Researcher: The target is the flagellar protein FliT from Ignavibacteria: MLEEFIKNISLLLDDVINCLNDLNEDNFDELYPRVVIDMKEVHAIKQMLQSKYNGDDLMIFNIELLEKTKLIQTKFDNIIEYKEKEQADILMQLQKMQNNRKLANYR

The starting nanobody, numbered sequentially, is: QVQLQESGGGLVQAGGSLRLSCAASGSLSGPIRTGWYRQAPGKQREFVAISSGENAELAGSVKGRFTISRDNAKNTVYLQMNSLEPEDTAVYYCNVKQNGRDYWGQGTQVTVSA

The predicted pose of the binder on its target:
């Protein structure tokens, strides 16, 4: 039934949102694979629905899922931005250490 | 309500293989994420493998050596472990997420001797 598949997508998206809300440096390796596998399943269900149902039947449910999808995208964008800033800070500190060592050794 | 029971653990020499089974009591329906986690003494539980539908993710340390699968007719999840190393020694836990709820087994001991 179409309604059951849409409920299943909604449950998967809720799990992704909860994982992303709880995500931190200590649990990343545990939670990120859950996010990845859930989103792959959402994609697989979406492809199956597009092959079995017409667009009019699917359009109503797309609206209900859009808010969750937007929230998930925002969460991913924030995680990516944070990780890029952290890497840049680490590289800056390493450059400072190398420069200080060169100054100490030039004599 | 789903109850999980792991089996297939034991003692094996390095380079050997084991197949873990996780039998579910009750019907597994809807979007089902199945997985295996492990915990060595004094360490935090870590991710080993998960699957959903046709997709699977494995931890980098076991990729190429372990395979996760499911037999829907038997309501059973499997972890095939090949080329075992002493570092794989741990209690292995089965996990199933269904309808927004997580279910965990009691664990099965895997010991890999040098």
């Amino acid at each position: 039934m179409l309604e059951e598949f849409i409920k299943n997508i909604s449950l998967l998206l809720d799990d992704v949102i909860n994982c992303l809300n709880d995500l931190n440096e200590d649990n990343f390796d545990e939670l990120y694979p859950r996010v990845v596998i859930d989103m792959k399943e959402v994609h697989a269900i979406k492809q199956m629905l597009q092959s079995k149902y017409n667009g009019d039947d699917l359009m109503i449910f797309n609206i209900e899922l859009l808010e969750k999808t937007k929230l998930i995208q925002t969460k991913f964008d924030n995680i990516i931005e944070y990780k890029e800033k952290e890497q840049a800070d680490i590289l800056m500190q390493l450059q400072k250490m190398q420069n200080n060592r060169k100054l100490a050794n030039y004599r | 309500q789903v109850q999980l029971q792991e089996s297939g653990g034991g003692l094996v020499q390095a380079g050997g293989s084991l197949r873990l089974s996780c039998a579910a009591s009750g019907s597994l329906s809807g979007p089902i994420r199945t997985g295996w986690y492990r915990q060595a003494p004094g360490k935090q539980r870590e991710f080993v493998a998960i699957s959903s539908g046709e997709n699977a993710e494995l931890a980098g340390s076991v990729k190429g050596r372990f395979t996760i699968s499911r037999d829907n007719a038997k309501n059973t999840v499997y972890l095939q472990m090949n080329s075992l190393e002493p570092e794989d020694t741990a209690v292995y836990y089965c996990n199933v997420k269904q309808n927004g709820r997580d279910y965990w087994g009691q664990g099965t001991q895997v010991t890999v001797s040098a």

Modeller: All structures and effects on binding here are a prediction model's presumably reasonable guesses, not measurements.

Researcher: What do S52D and A56I in the binder's CDR2 do?

Modeller: S52 rests against target I37, which A56 only grazes. The pair is predicted to be deleterious, so the starting design stays. No reliable pose emerges, but a charged aspartate may suit that hydrophobic neighbour poorly.

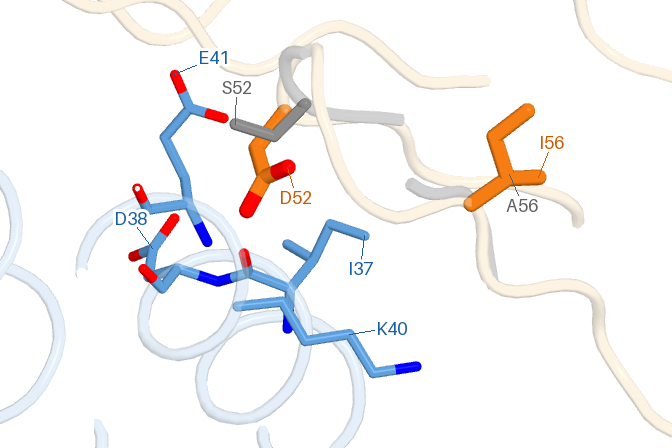
S52D and A56I overlaid on the earlier pose near I37 and E41, with old side chains gray, new ones orange and target residues blue. Here and below, any dashes link polar atoms that lie close in one sampled model; the text counts only contacts that most of the models share.

Researcher: And S51T with S52I?

Modeller: Binder S51 skims the same target I37 that S52 leans on. Predicted affinity rises, making this the best design so far. T51 remains marginal, while I52 packs against target I37 and E41. The larger hydrophobic side chain plausibly covers more surface, though the mutations are not separated.

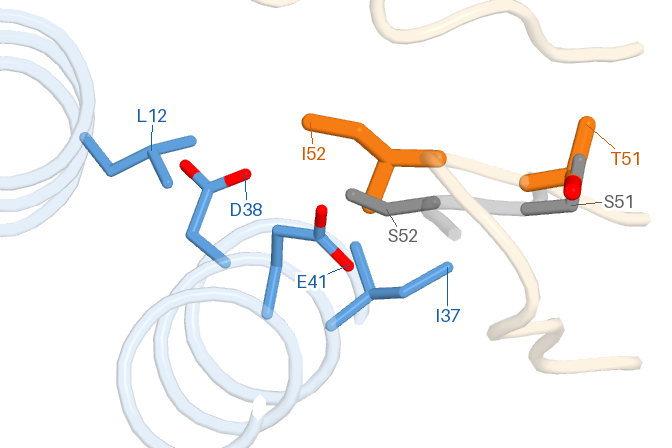
S51T and S52I beside target I37 and E41.

Researcher: Next, N55E in CDR2 and K97D in CDR3?

Modeller: Binder N55 lies against target I37 and K40 and hydrogen-bonds to E41. Binder K97 forms a salt bridge with target D15, close to the similarly charged R34. Predicted affinity falls sharply, and both are dropped. The pose is uncertain, but each mutation would put an acid beside a target acid, inviting repulsion.

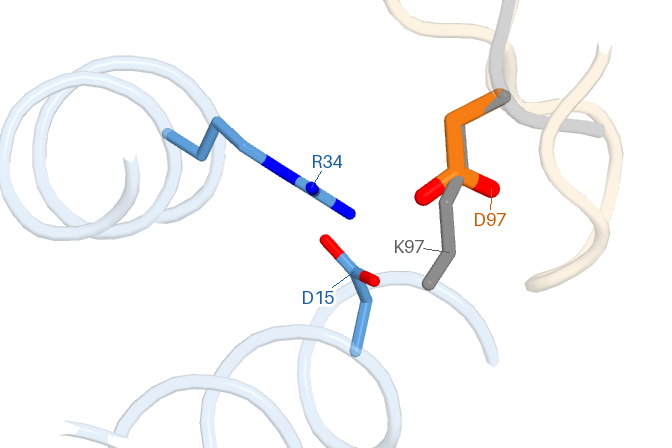
K97D overlaid on the earlier pose near target D15 and R34.

Researcher: What about G30V in CDR1 and D102N in CDR3?

Modeller: Binder G30 brushes target N8, and D102 is salt-bridged to target R34. The variant underperforms badly in silico and is set aside. With no dependable pose, I cannot tell whether the lost charge, the less flexible valine or both matter.

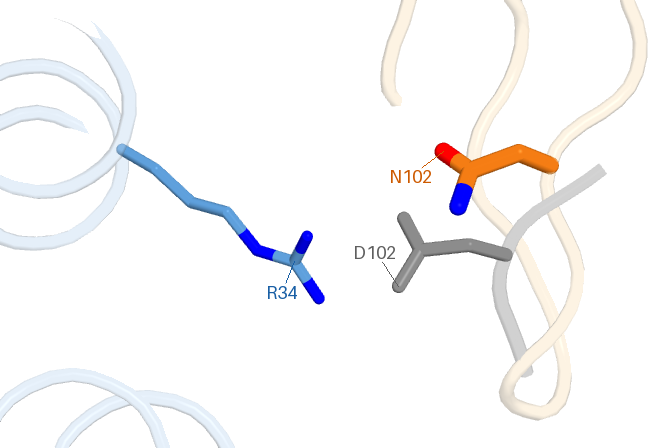
D102N beside target R34.

Researcher: Suppose the binder takes I50A, I52P, G53F and N99L.

Modeller: I50 covers target P33, R34 and I37, and I52 meets I37 and E41. G53 and N99 just reach target E41 and L11, respectively. The set is predicted to be strongly deleterious and is discarded. Its placement is unresolved; removing both isoleucines may strip the cover from target I37, and proline could distort CDR2.

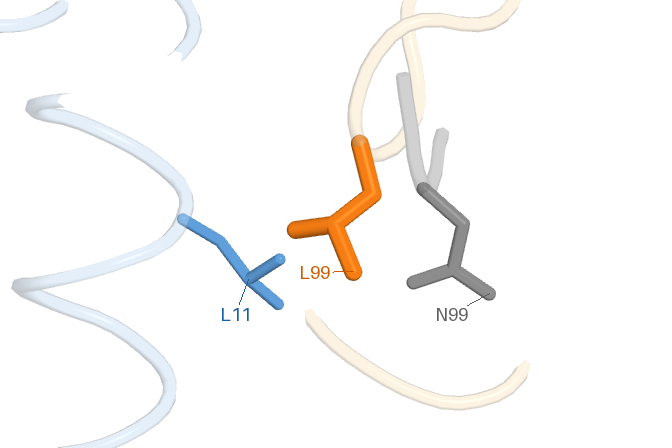
N99L overlaid on the earlier pose near target L11.

Researcher: How about I50M, I52T, G53S and D102L?

Modeller: These replace the same isoleucines around target I37, the glycine near target E41 and the partner of target R34. Predicted affinity decreases steeply, so none is kept. There is no trustworthy pose, and altered packing cannot be disentangled from the missing salt bridge.

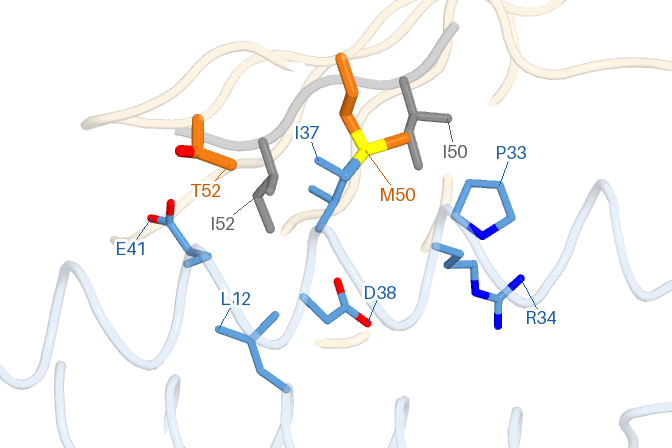
I50M and I52T among target P33, R34, I37 and E41.

Researcher: What happens with N55V and K97F?

Modeller: Binder N55 has its hydrogen bond to target E41, and K97 its salt bridge to target D15. The pair is predicted to be beneficial and joins the best design so far. V55 still packs against target I37 and K40, F97 lies against D15, and binder R45 gains a salt bridge to target E30. Binder P31 loses target L12, and I50 loses R34. The old polar bonds appear dispensable, and removing a positive charge near target R34 may help.

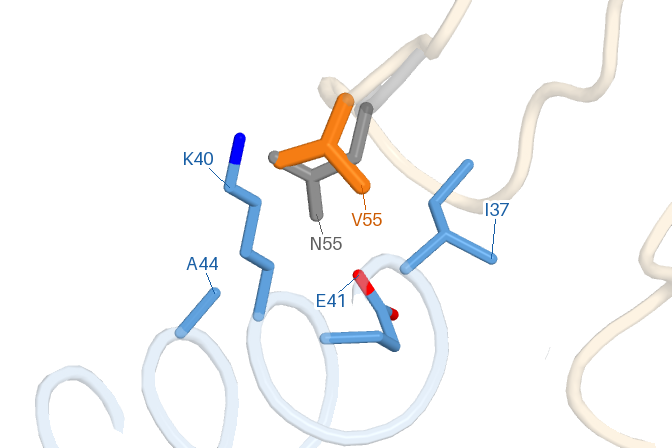
N55V near target I37, K40, E41 and A44.

Researcher: Then G53N and E54L in CDR2?

Modeller: Both binder residues make only glancing contact with target E41. This variant underperforms in silico and is not kept. Yet L54 packs against target E41, A44 and I45, and the backbones of L54 and V55 hydrogen-bond to E41, while N53 stays peripheral. These contacts do not explain the loss.

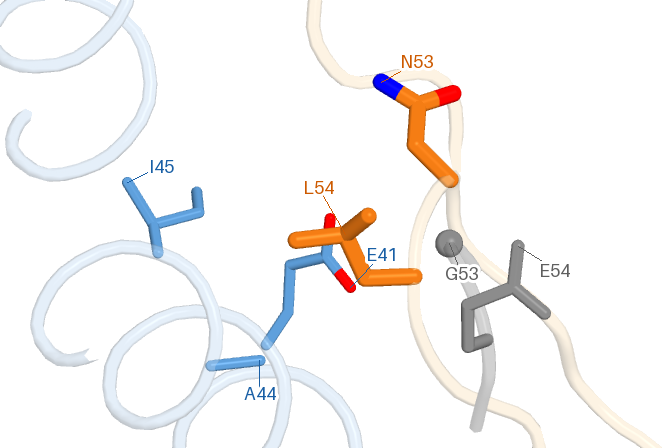
G53N and E54L by target E41, A44 and I45.

Researcher: What of R33F, I52M, F97V and G100S, across the three loops?

Modeller: Binder R33 makes salt bridges to target D15 and D38 and lies against R34. I52 touches target I37 and E41, F97 touches D15, and G100 grazes L11. Predicted affinity falls a long way, and the set is rejected. No clear pose results. Leaving the aspartates without a polar partner and shrinking F97 are both plausible costs.

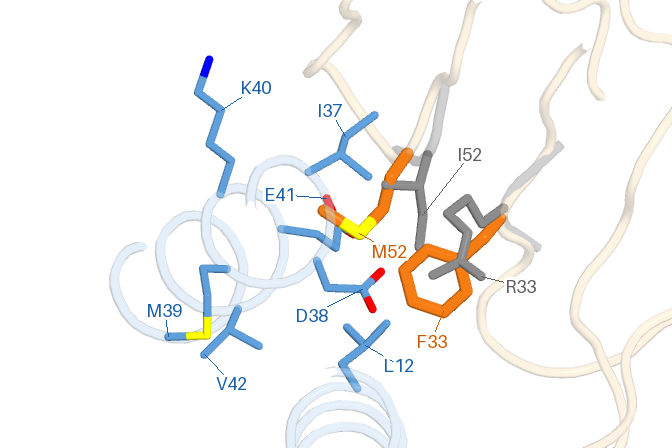
R33F and I52M overlaid on the earlier pose near target I37, D38 and E41.

Researcher: And E54L paired with I52G?

Modeller: Binder E54 is at the fringe of target E41, while I52 packs against I37 and E41. Predicted affinity decreases, leaving the best design so far unchanged. L54 again reaches target A44 and I45 and bonds to E41 through its backbone. However, G52 hardly touches the target, and binder Y37 loses target E30. The lost packing may outweigh the gain here.

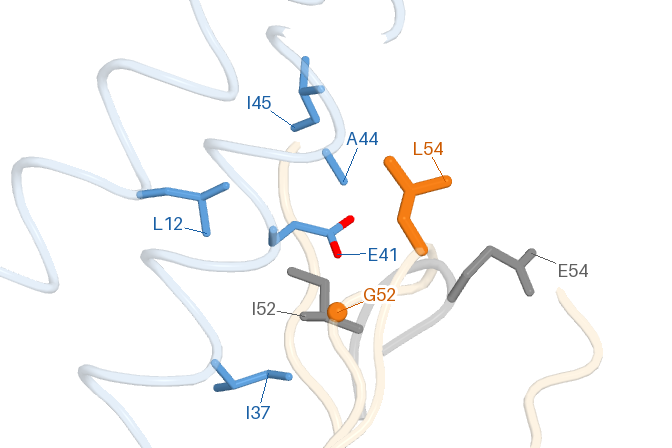
I52G and E54L near target I37, E41, A44 and I45.

Researcher: How does the step with G30L, P31T, I52T and G53A go?

Modeller: Binder P31 sits against target N8, with G30 just in reach. I52 covers target I37 and E41, and G53 skims E41. The combination is predicted to be deleterious and is dropped. L30 and T31 find no lasting contact, and A53 remains marginal. T52 hydrogen-bonds to target E41 but gives up I37, and binder I50 loses target P33. Gains such as binder I32 reaching target L12 apparently do not compensate.

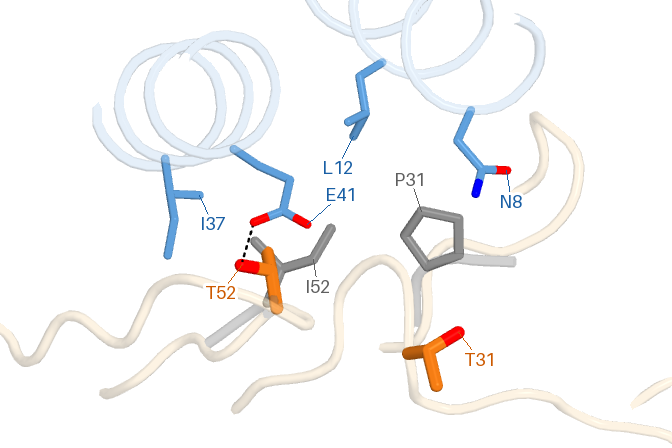
P31T and I52T near target N8, L12, I37 and E41.

Researcher: What about P31I, I52G, E54L and D102N together?

Modeller: Binder P31 touches target N8, I52 touches I37 and E41, E54 grazes E41, and D102 pairs with R34. Predicted affinity increases greatly, and all four enter the best design so far. I31 has no stable contact, but neighbouring I32 now packs against target N8, L11 and L12. L54 covers target A44 and I45 with its backbone bonded to E41, G52 scarcely touches E41, and N102 hydrogen-bonds to target D15. Binder I50 loses target P33, and V55 loses I37.

Since I52G with E54L underperforms on the same parent, the difference comes from adding P31I, D102N or both. Perhaps removing proline lets CDR1 bring I32 onto the leucines.

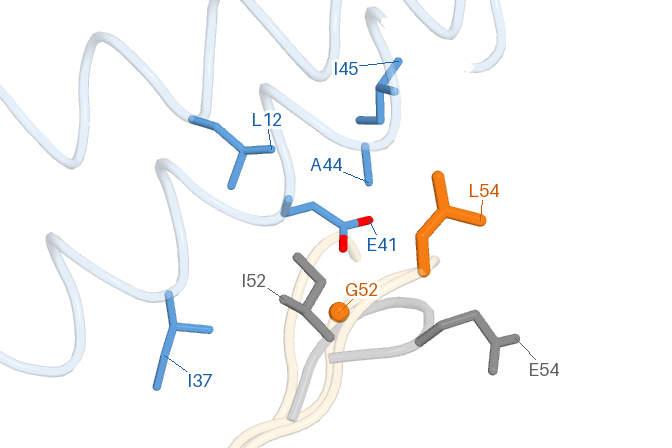
I52G and E54L with target I37, E41, A44 and I45.

Researcher: From there, F97L and N102Y?

Modeller: Binder F97 now spans target L11, L12 and D15, and N102 bonds to D15. The pair is predicted to be highly deleterious and is discarded. L97 only brushes target D15 and R34, Y102 holds no consistent contact, and framework Y37 and Q44 lose hydrogen bonds. Leucine may be too short to replace the ring, while tyrosine does not recreate the bond to D15.

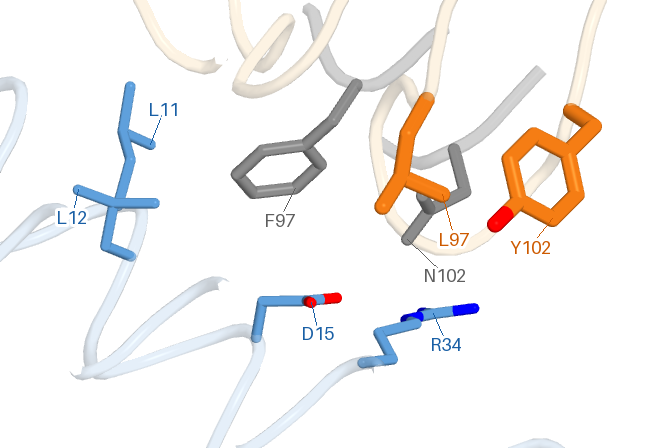
F97L and N102Y near target L11, L12, D15 and R34.

Researcher: And G52N, L54R, V55K and N99Q?

Modeller: Binder L54 covers target A44 and I45, V55 rests on K40, and both backbones bond to E41. G52 skims target E41, and N99 skims K7 and L11. The variant underperforms by a wide margin in silico and is dropped. N52 hydrogen-bonds to target E41 and R54 forms a salt bridge with it, but K55 disengages and Q99 stays peripheral. The lost packing and backbone bonds probably matter more, and target K40 may repel K55.

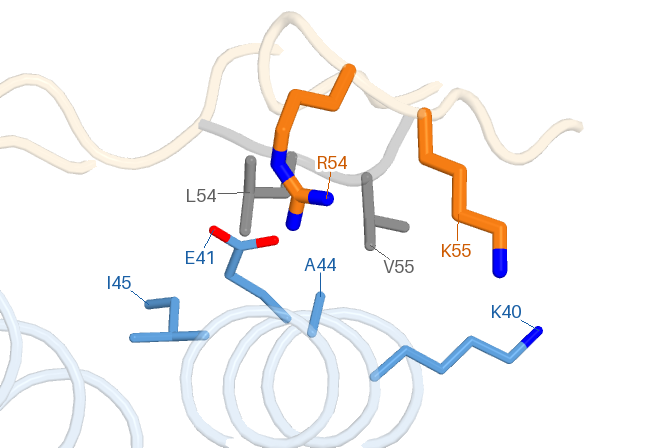
L54R and V55K near target K40, E41, A44 and I45.

Researcher: What do I32L and L54K do?

Modeller: Binder I32 packs against target N8, L11 and L12, and L54 against A44 and I45. Predicted affinity falls, so neither is kept. Both replacements retain those contacts, with K54 also lying along target E41, while binder Y37 loses its bond to target R34. The cause is unclear, though a charge may suit the A44 and I45 patch less well.

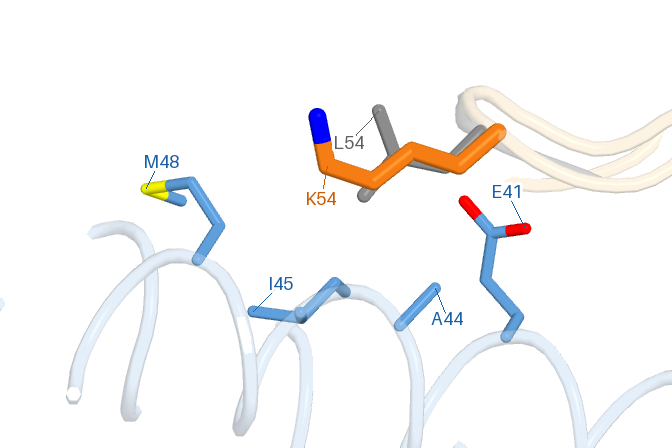
L54K by target E41, A44 and I45.

Researcher: How about R33N with G53R?

Modeller: Binder R33 bridges target D15 and D38 beside R34, and the G53 backbone bonds to target E41. The pair is predicted to be about neutral and is not adopted. N33 hydrogen-bonds to target D38. R53 keeps the backbone bond, forms a salt bridge with target E4 and packs against F5. Binder N102 gains a bond to target R34 as Y37 loses one. The gains may roughly offset the lost salt bridges.

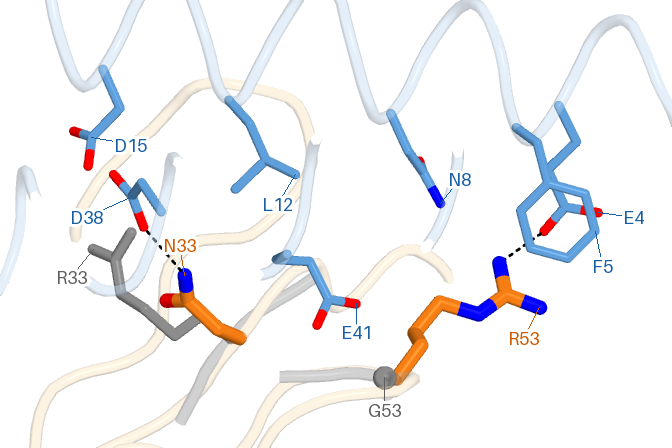
R33N and G53R near target E4, F5, D15, D38 and E41.

Researcher: And G53R with V55E?

Modeller: Both binder backbones bond to target E41, and V55 also touches K40. Predicted affinity decreases, and the pair is dropped. The backbone bonds survive, but R53 misses target E4 this time, and binder Y37 again loses R34. E55 packs against target K40 and A44 without a salt bridge, so its charge may be a liability near E41.

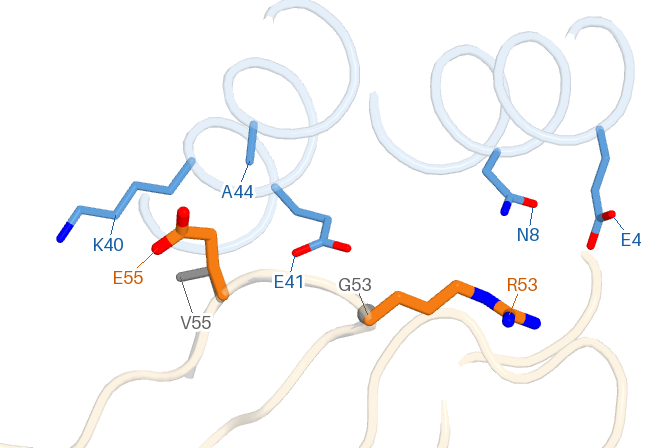
G53R and V55E near target E4, K40, E41 and A44.

Researcher: Which design is best overall?

Modeller: The one carrying P31I, S51T, S52G, E54L, N55V, K97F and D102N. It far outperforms the start in silico, with a confidently predicted interface: QVQLQESGGGLVQAGGSLRLSCAASGSLSGIIRTGWYRQAPGKQREFVAITGGLVAELAGSVKGRFTISRDNAKNTVYLQMNSLEPEDTAVYYCNVFQNGRNYWGQGTQVTVSA

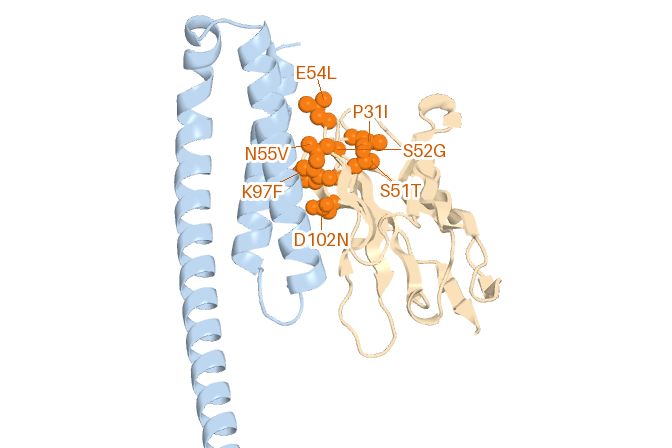
The final complex, with the target pale blue, the binder pale orange and side chains that differ from the start as orange spheres.

Researcher: What does this target want from a binder?

Modeller: The predictions favor hydrophobic cover on its helices: binder I32 and aromatic F97 over target L11 and L12, F47 and I50 on target I37, L54 on target A44 and I45, and V55 against target K40.

Polar partners complete the modelled interface. Binder R33 pairs with target D15 and D38, N102 with D15, and E57 with K40, while the backbone of binder residues 53 to 55 holds target E41. The unmutated framework, through Y37 and Q44 to F47, engages target E25 to E30 and R34.

The predictions disfavor charges at binder 54 and 55, an acid or a smaller hydrophobic residue at 97, and trading packing for polar contacts to target E41. These are tendencies, because every step combines mutations, and I52G, E54L and D102N each appear in both weaker and stronger predicted binders.